The binder covers a largely hydrophobic face of a response regulator from Weeksella, where several strands lie between helices and next to a run of loop residues. The target sequence may represent just one domain of the protein.

Target: MQILVVEDDKRISDFLTKGLEENGYLVTLCKTAEEVIENYLDLQWDLFIVDVMLPGIDGRQLVQTLRYKKITAPILMLSALNTV

Starting nanobody: QVQLVESGGGSVQAGGSLRLSCAASGNTSGINNMGWFRQAPGKEREGVAALFIILGLAYYADSVKGRFTVSLDNAKNTVYLQMNSLKPEDTALYYCAAVEQEEDEETGEITLLDYWGQGTQVTVSA

Here is the predicted structure of the unmutated complex.
């Protein structure tokens, strides 16, 4: 199961990568929505995990772009309540 | 749409344990994350623990790691916070919070809604 994580905060991205990999998931990490759009739309993803707050194109805009391009994989948003 | 009710607060001496409960009711199908926050008198509210429900991952503030455990009972729509080895500095009003995620199927527009409980008091005596 392949998961694309879009998160620019290293503390959160390290937590997610470690936790997901320990559960047997394959994790790819991007720091920006632009990186996803440029490099990763030709691959099949089982799940996107997207931070709302991204530099440049924000997470909500990324989701709209993914759906416009007919990508139907589930998307889990990270919000301010996810950061302790 | 979603109502959160905390319980389990009380007074305990340092070194003691408490278990907080947060029961969620209403339409919970869109809830993707639940967590615990606390606020001590004169201080800003801070995050304590978060549970990423779909992922089954728990994230903790450094000050509570190893002492607090968050868990979910799906059948009861209830999140728990097990607090062990309590210290006086854990004294605070503890809030449950949840995040609902909805997506417009035609546009991909994401709406995130935050829900908060009323809080339950925890007091730890030296």
């Amino acid at each position: 199961m392949q998961i694309l994580v879009v998160e620019d905060d290293k503390r959160i991205s390290d937590f997610l990568t470690k936790g997901l990999e320990e559960n047997g998931y394959l994790v790819t990490l991007c720091k920006t929505a632009e990186e996803v759009i440029e490099n990763y739309l030709d691959l099949q993803w089982d799940l996107f995990i997207v931070d709302v707050m991204l530099p440049g194109i924000d997470g909500r805009q990324l989701v709209q772009t993914l759906r416009y391009k007919k990508i139907t994989a589930p998307i889990l948003m990270l919000s301010a309540l996810n950061t302790v | 749409q979603v109502q959160l009710v905390e319980s389990g607060g009380g007074s305990v001496q340092a070194g003691g344990s408490l278990r907080l409960s947060c029961a969620a009711s209403g339409n919970t199908s869109g809830i993707n994350n639940m967590g615990w926050f606390r606020q001590a008198p004169g201080k800003e509210r801070e995050g304590v623990a978060a549970l990423f429900i779909i992922l089954g991952l728990a994230y903790y503030a450094d000050s509570v790691k190893g002492r607090f455990t968050v868990s979910l009972d799906n059948a009861k729509n209830t999140v728990y916070l097990q607090m062990n080895s309590l210290k006086p500095e854990d004294t605070a009003l503890y809030y449950c919070a949840a995040v609902e995620q909805e997506e417009d199927e035609e546009t991909g527009e994401i709406t995130l809604l935050d829900y908060w409980g009323q809080g339950t008091q925890v007091t730890v005596s030296a």

Numbering runs sequentially along each chain and follows no antibody scheme. Every structure and binding outcome here comes from computational prediction, with nothing measured.

At the start, the binder's CDR2 lies across target F15, L20, L76 and L78, its CDR3 reaches target M77 and R67, and its framework residues F37 and W116 rest on target L81. Each candidate edits the parent sequence, meaning the best design so far, and is compared with it.

The first candidate combines A50Y in CDR2 with G108Y in CDR3. A50 has no lasting contact, and G108 only grazes target V63, Q64 and R67. For this pair, the model expects binding to rise, and both edits enter the parent sequence. Y50 lies against target L81, N82 and V84 and hydrogen-bonds to the L81 backbone, while Y108 covers target Q64 and R67. The rings probably fill space that the small residues leave empty, though their shares cannot be separated.

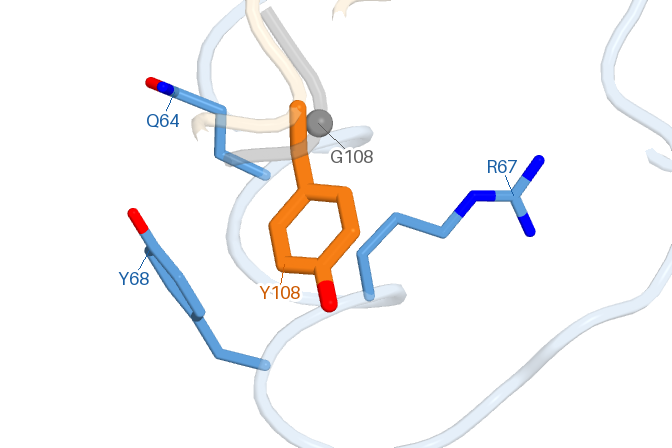
G108Y beside target Q64, R67 and Y68, with the old side chain gray, the new one orange and target residues blue. Only one of the repeated predictions is pictured each time, with dashes for its possible hydrogen bonds; the text counts only contacts that most of the models share.

Next come A58W, at a CDR2 alanine that brushes target F15, and E103Q, at a CDR3 glutamate that forms a salt bridge with target R67. Swap these in and the nanobody ends up a far weaker binder in the prediction, so neither is kept. The model cannot place it reliably. Glutamine lacks the charge for the bridge and tryptophan may be too bulky, but neither explanation can be checked.

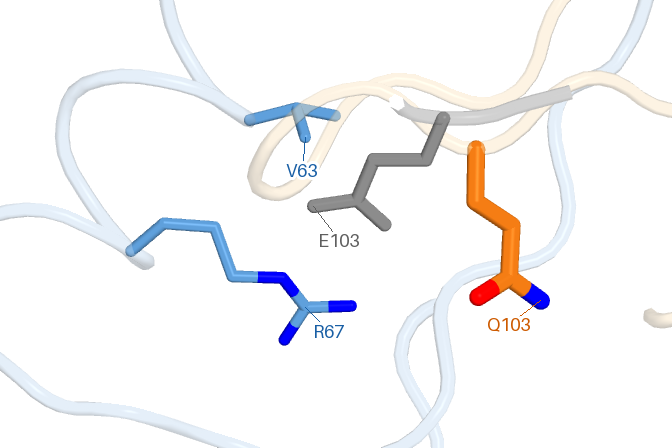
E103Q near target V63 and R67, with the variant laid onto the earlier design's pose.

N33I changes a CDR1 residue in faint contact with target M77 and N82, and L57F changes a CDR2 leucine resting on target F15, G19 and L20. With both on the binder, predicted binding is down, and the parent sequence stands. I33 meets target L76, while F57 leaves F15 and reaches N23. Binder F52 loses target L78, and binder L55 loses I49 and L76, suggesting that CDR2 shifts out of its seat.

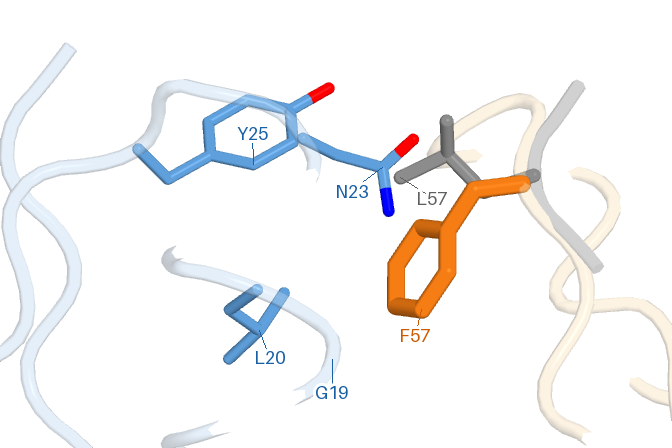
L57F with target G19, L20, N23 and Y25, the old binder laid onto the new pose.

Another candidate joins L57F to E103R and Y108S. L57 sits on the target's F15 helix, E103 pairs with target R67, and Y108 covers target Q64 and R67. Relative to the parent sequence, the trio greatly weakens the modelled association and is dropped. No dependable pose emerges. An arginine facing R67 could be repelled, but the other edits may contribute too.

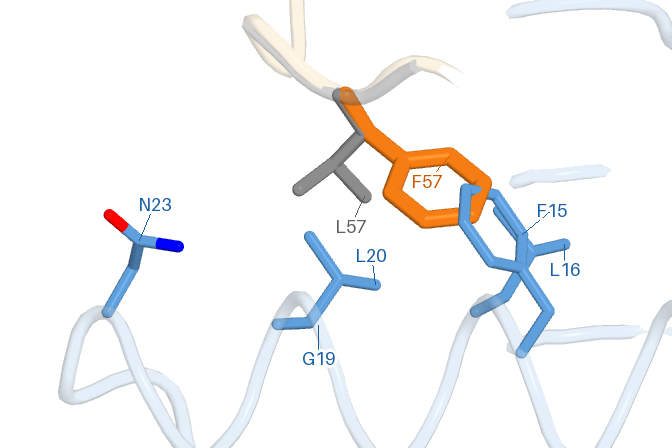
L57F near target F15, L16, G19, L20 and N23, with the variant laid onto the earlier design's pose.

L57F, again replacing the leucine on target F15, G19 and L20, is now paired with T107V in CDR3, where the threonine's backbone hydrogen-bonds to target Q64. Introduce these and what you get is a steep decline in predicted binding, so both are discarded. The binder's placement is again uncertain. Valine could still make a backbone bond, which casts some suspicion on the phenylalanine without proving it responsible.

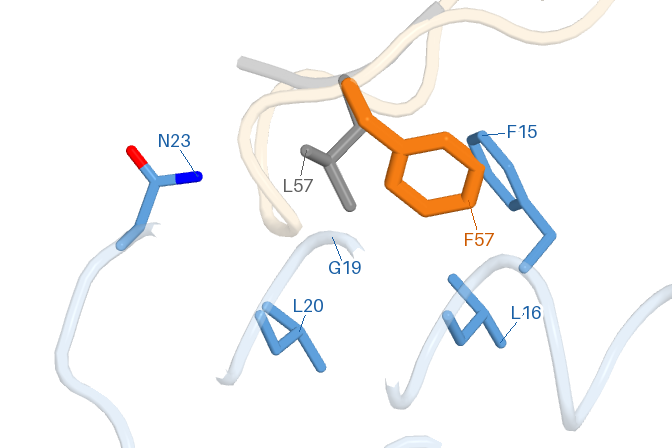
L57F in the variant laid onto the earlier design's pose, beside target F15, L16, G19, L20 and N23.

Y50E replaces the tyrosine on target L81, N82 and V84, and V99I enlarges a CDR3 valine on target S79 and L81. With these edits, the complex is expected to stay about as stable as before, and the parent sequence is unchanged. E50 keeps only its packing on L81, and I99 touches the same residues as valine. Either the tyrosine's other contacts matter little here or isoleucine makes up for them.

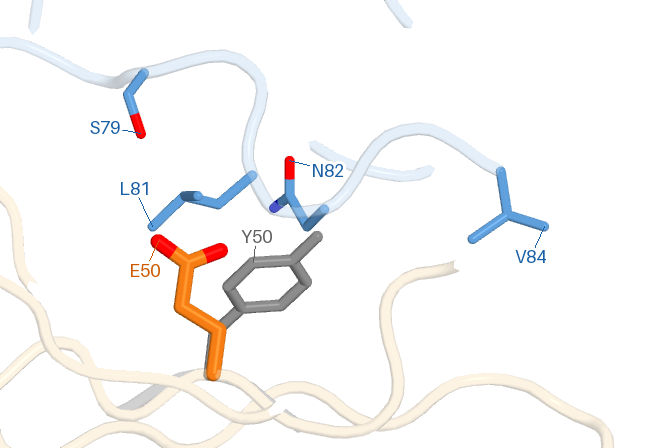
Y50E beside target S79, L81, N82 and V84.

The next candidate carries F52Y and Y59Q in CDR2, along with V99I. F52 touches target F15, L78 and N82. Y59 touches target I12 and F15 and hydrogen-bonds to R11, and V99 rests on target S79 and L81. For this set, the model expects binding to rise, and all three edits are carried forward. Y52 keeps F15 and L78 and adds L16, Q59 lies on F15 and V84, and both hydrogen-bond to target N82. I99 keeps valine's contacts, and the backbone of binder G47 gains a bond to target T83. Polar anchoring of this target loop plausibly outweighs the lost R11 bond.

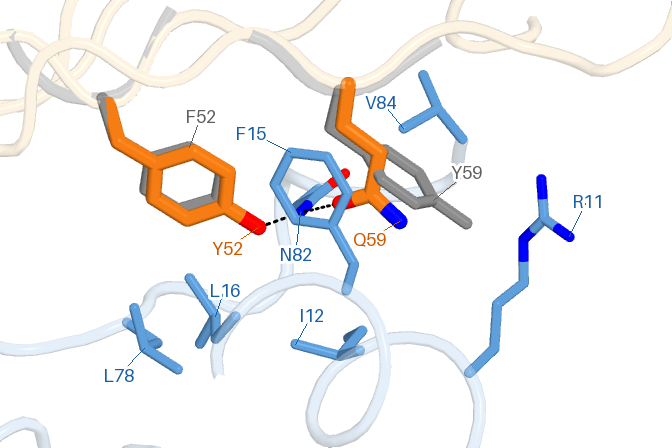
F52Y and Y59Q among target R11, I12, F15, L16, L78, N82 and V84.

Y52W enlarges the ring on target F15, L16, L78 and N82, while L55P replaces a CDR2 leucine on target L20, I49 and L76. Swap them in and the computed result is a much weaker binder, which is set aside. W52 trades F15 for I49 and L76, and P55 leaves those strand residues and meets target Y25. The bonds from binder G47 to target T83 and binder Q59 to target N82 disappear. A larger ring and a constrained backbone may together displace CDR2.

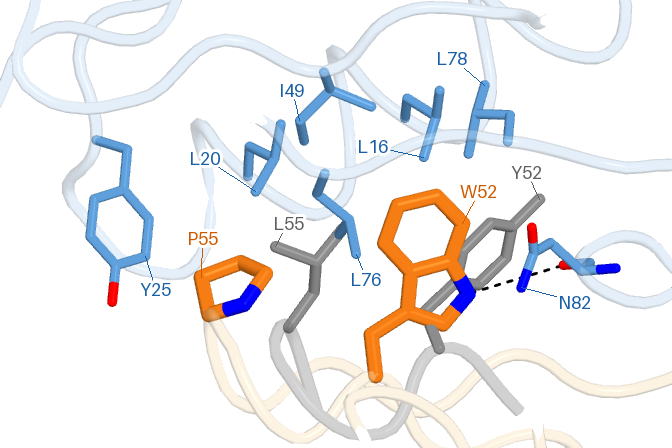
Y52W and L55P among target L16, L20, Y25, I49, L76, L78 and N82.

In CDR3, I99Y replaces a contact with target S79 and L81, and I110D one with target V63 and M77. These edits on the binder send predicted binding down, and neither is retained. D110 gains a salt bridge with target R67 but loses M77, and both Y99 and binder F37 lose target L81. The added charge pair apparently does not repay the lost hydrophobic packing.

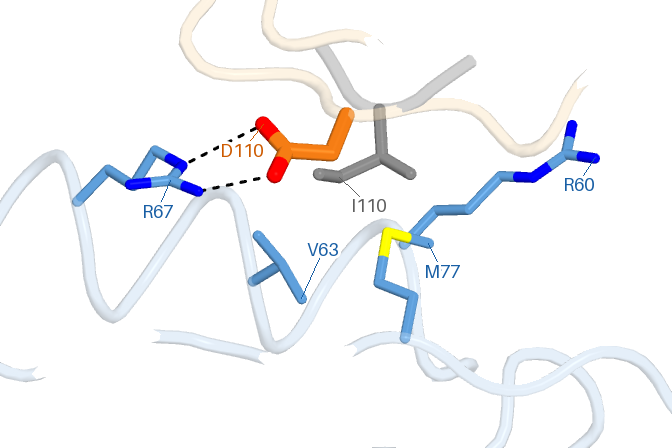
I110D near target R60, V63, R67 and M77.

L55F and L57V alter the leucines on target L20, I49 and L76 and on target F15, G19 and L20, respectively. Relative to the parent sequence, they sharply weaken the predicted association and go no further. F55 adds target Y25 and L47, but V57 touches only N23, and binder Y52 loses target F15 and its bond to N82. Wider contact at one position seems unable to offset a poorer fit across the loop.

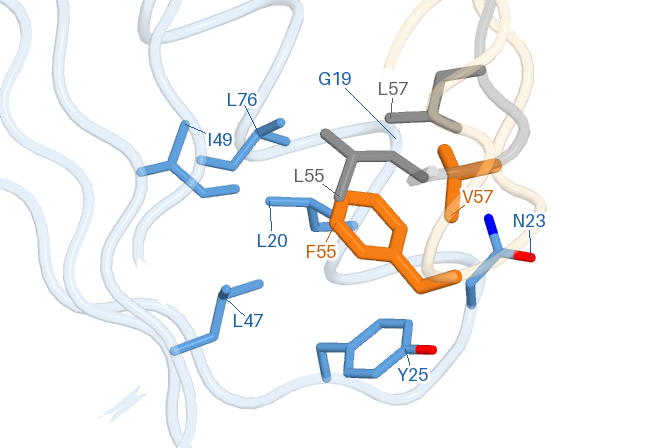
L55F and L57V with target G19, L20, N23, Y25, L47, I49 and L76.

Y52V shrinks the tyrosine that spans target F15, L16 and L78 and bonds to N82, and E103R reverses the charge facing target R67. Introduce both and the model gives a large decline in binding, leaving the parent sequence in place. There is no trustworthy pose to inspect. Losing either the aromatic anchor or the salt bridge could account for this.

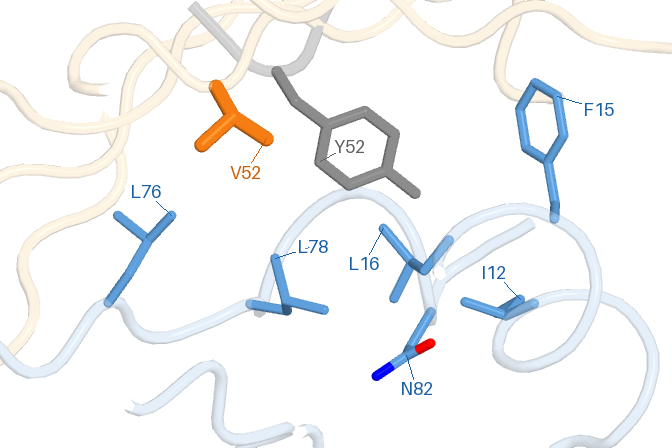
Y52V beside target I12, F15, L16, L76, L78 and N82.

Y52G removes that same tyrosine side chain, L57I rebranches the leucine on target F15, G19 and L20, and Y108R replaces the ring on target Q64, R67 and Y68. Owing to these edits, the modelled complex weakens greatly, and none is kept. G52 makes no lasting contact, I57 retains only L20, and R108 brings positive charge close to target R67. Lost packing and repulsion probably compound each other.

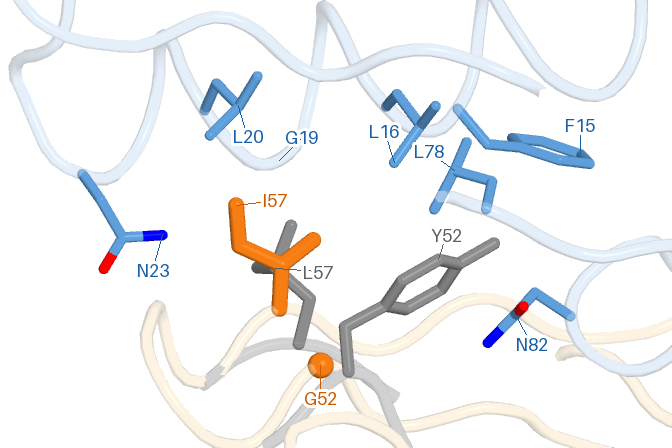
L57I and Y52G among target F15, L16, G19, L20, N23, L78 and N82.

In CDR1, N32S shortens a residue resting on target L76, and N33E replaces one that skims target L76 and M77. For these edits, the model expects binding to rise, and both join the parent sequence. S32 hardly reaches L76, while E33 hydrogen-bonds to both the side chain and the backbone of target S79. Those bonds are the likeliest source of the gain, although the glutamate is not tested alone.

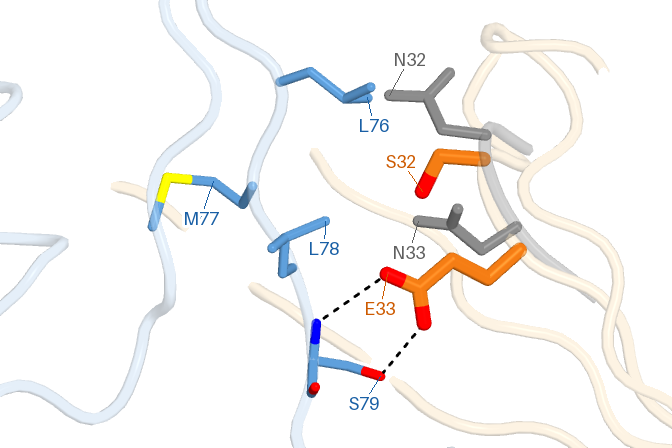
N33E and N32S near target L76, M77, L78 and S79.

Y50D, I54L and L57F all fall in CDR2, where Y50 touches target L81 and N82, I54 touches target L76, and L57 sits on target F15, G19 and L20. Swap them in and the design ends up a far weaker predicted binder, so they are dropped. D50 and L54 only graze their former partners, and F57 trades L20 for L16. Binder Y52 again loses F15 and its N82 bond, pointing to a disturbance of the whole loop.

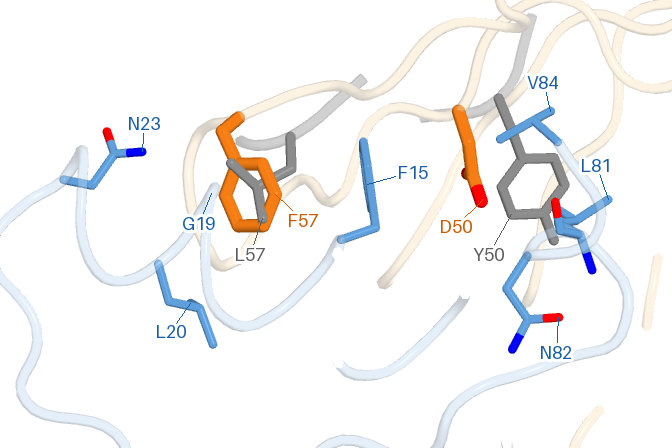
L57F and Y50D with target F15, G19, L20, N23, L81, N82 and V84.

I99V and Y108G restore starting residues, replacing the isoleucine on target S79 and L81 and the tyrosine on target Q64 and R67. With both on the binder, predicted binding is essentially flat, and the parent sequence stays. V99 keeps the same contacts, G108 just brushes target V63 and R67, and binder Q101 and I110 pick up target I75. Neither larger side chain appears essential in this background.

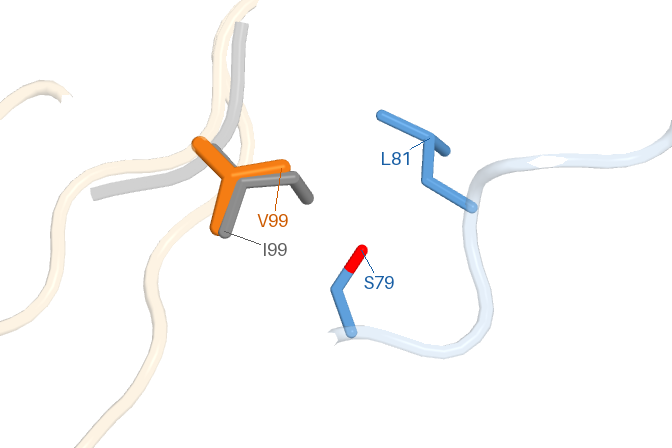
I99V beside target S79 and L81.

Y50I and Y52W replace the tyrosine on target L81 and N82 and the one that packs against target F15 and L78 while bonding to N82. Relative to the parent sequence, the pair greatly weakens the computed association and is not adopted. I50 touches L81 and V84, and W52 reaches L16 but loses L78 and the N82 bond. As with the earlier tryptophan, binder G47 and Q59 lose their bonds to the target loop, suggesting that this ring is too large.

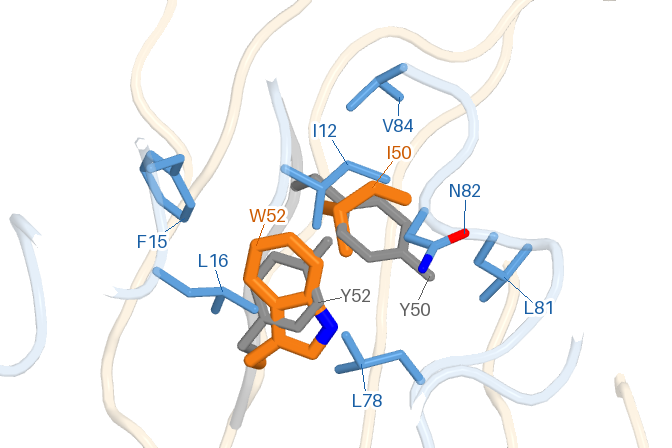
Y52W and Y50I among target I12, F15, L16, L78, L81, N82 and V84.

The best design overall carries N32S, N33E, A50Y, F52Y, Y59Q, V99I and G108Y. It is predicted to bind far better than the start, with a confidently modelled interface.

Final sequence: QVQLVESGGGSVQAGGSLRLSCAASGNTSGISEMGWFRQAPGKEREGVAYLYIILGLAQYADSVKGRFTVSLDNAKNTVYLQMNSLKPEDTALYYCAAIEQEEDEETYEITLLDYWGQGTQVTVSA

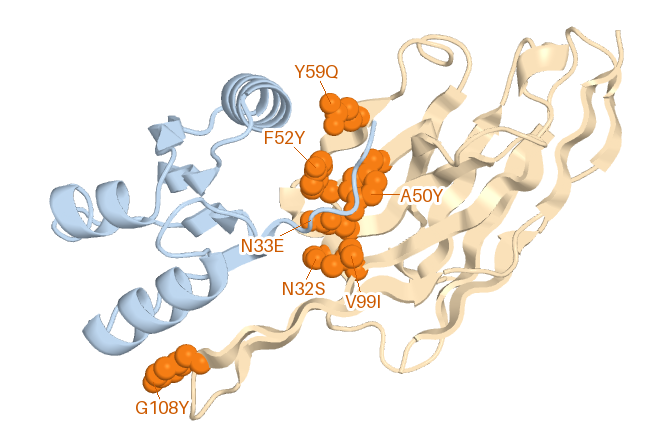
The whole final complex, with the target pale blue, the binder pale orange and side chains that differ from the start as orange spheres.

The predictions favor a close-fitting hydrophobic CDR2 bordered by hydrogen bonds. On the binder, that means tyrosine at 52 against target F15 and L78, I54 and L55 over the target's strands, and L57 against the helix at target G19 and L20. Binder Y52 and Q59 bond to target N82, E33 to S79, and the G47 backbone to T83. Target L81 is covered by binder F37, Y50, W116 and a valine or isoleucine at 99. In CDR3, the model favors hydrophobic I110 and L112 on target M77, with acidic E103 facing target R67. Positions 50 and 108 tolerate some substitutions.

The predictions argue against tryptophan or small residues at binder position 52, replacing either leucine at 55 or 57, removing the negative charge at 103, and placing positive charge near target R67. Each of these appears only alongside other edits, so the warnings are inferences, firmest where the same position fares poorly with different partners.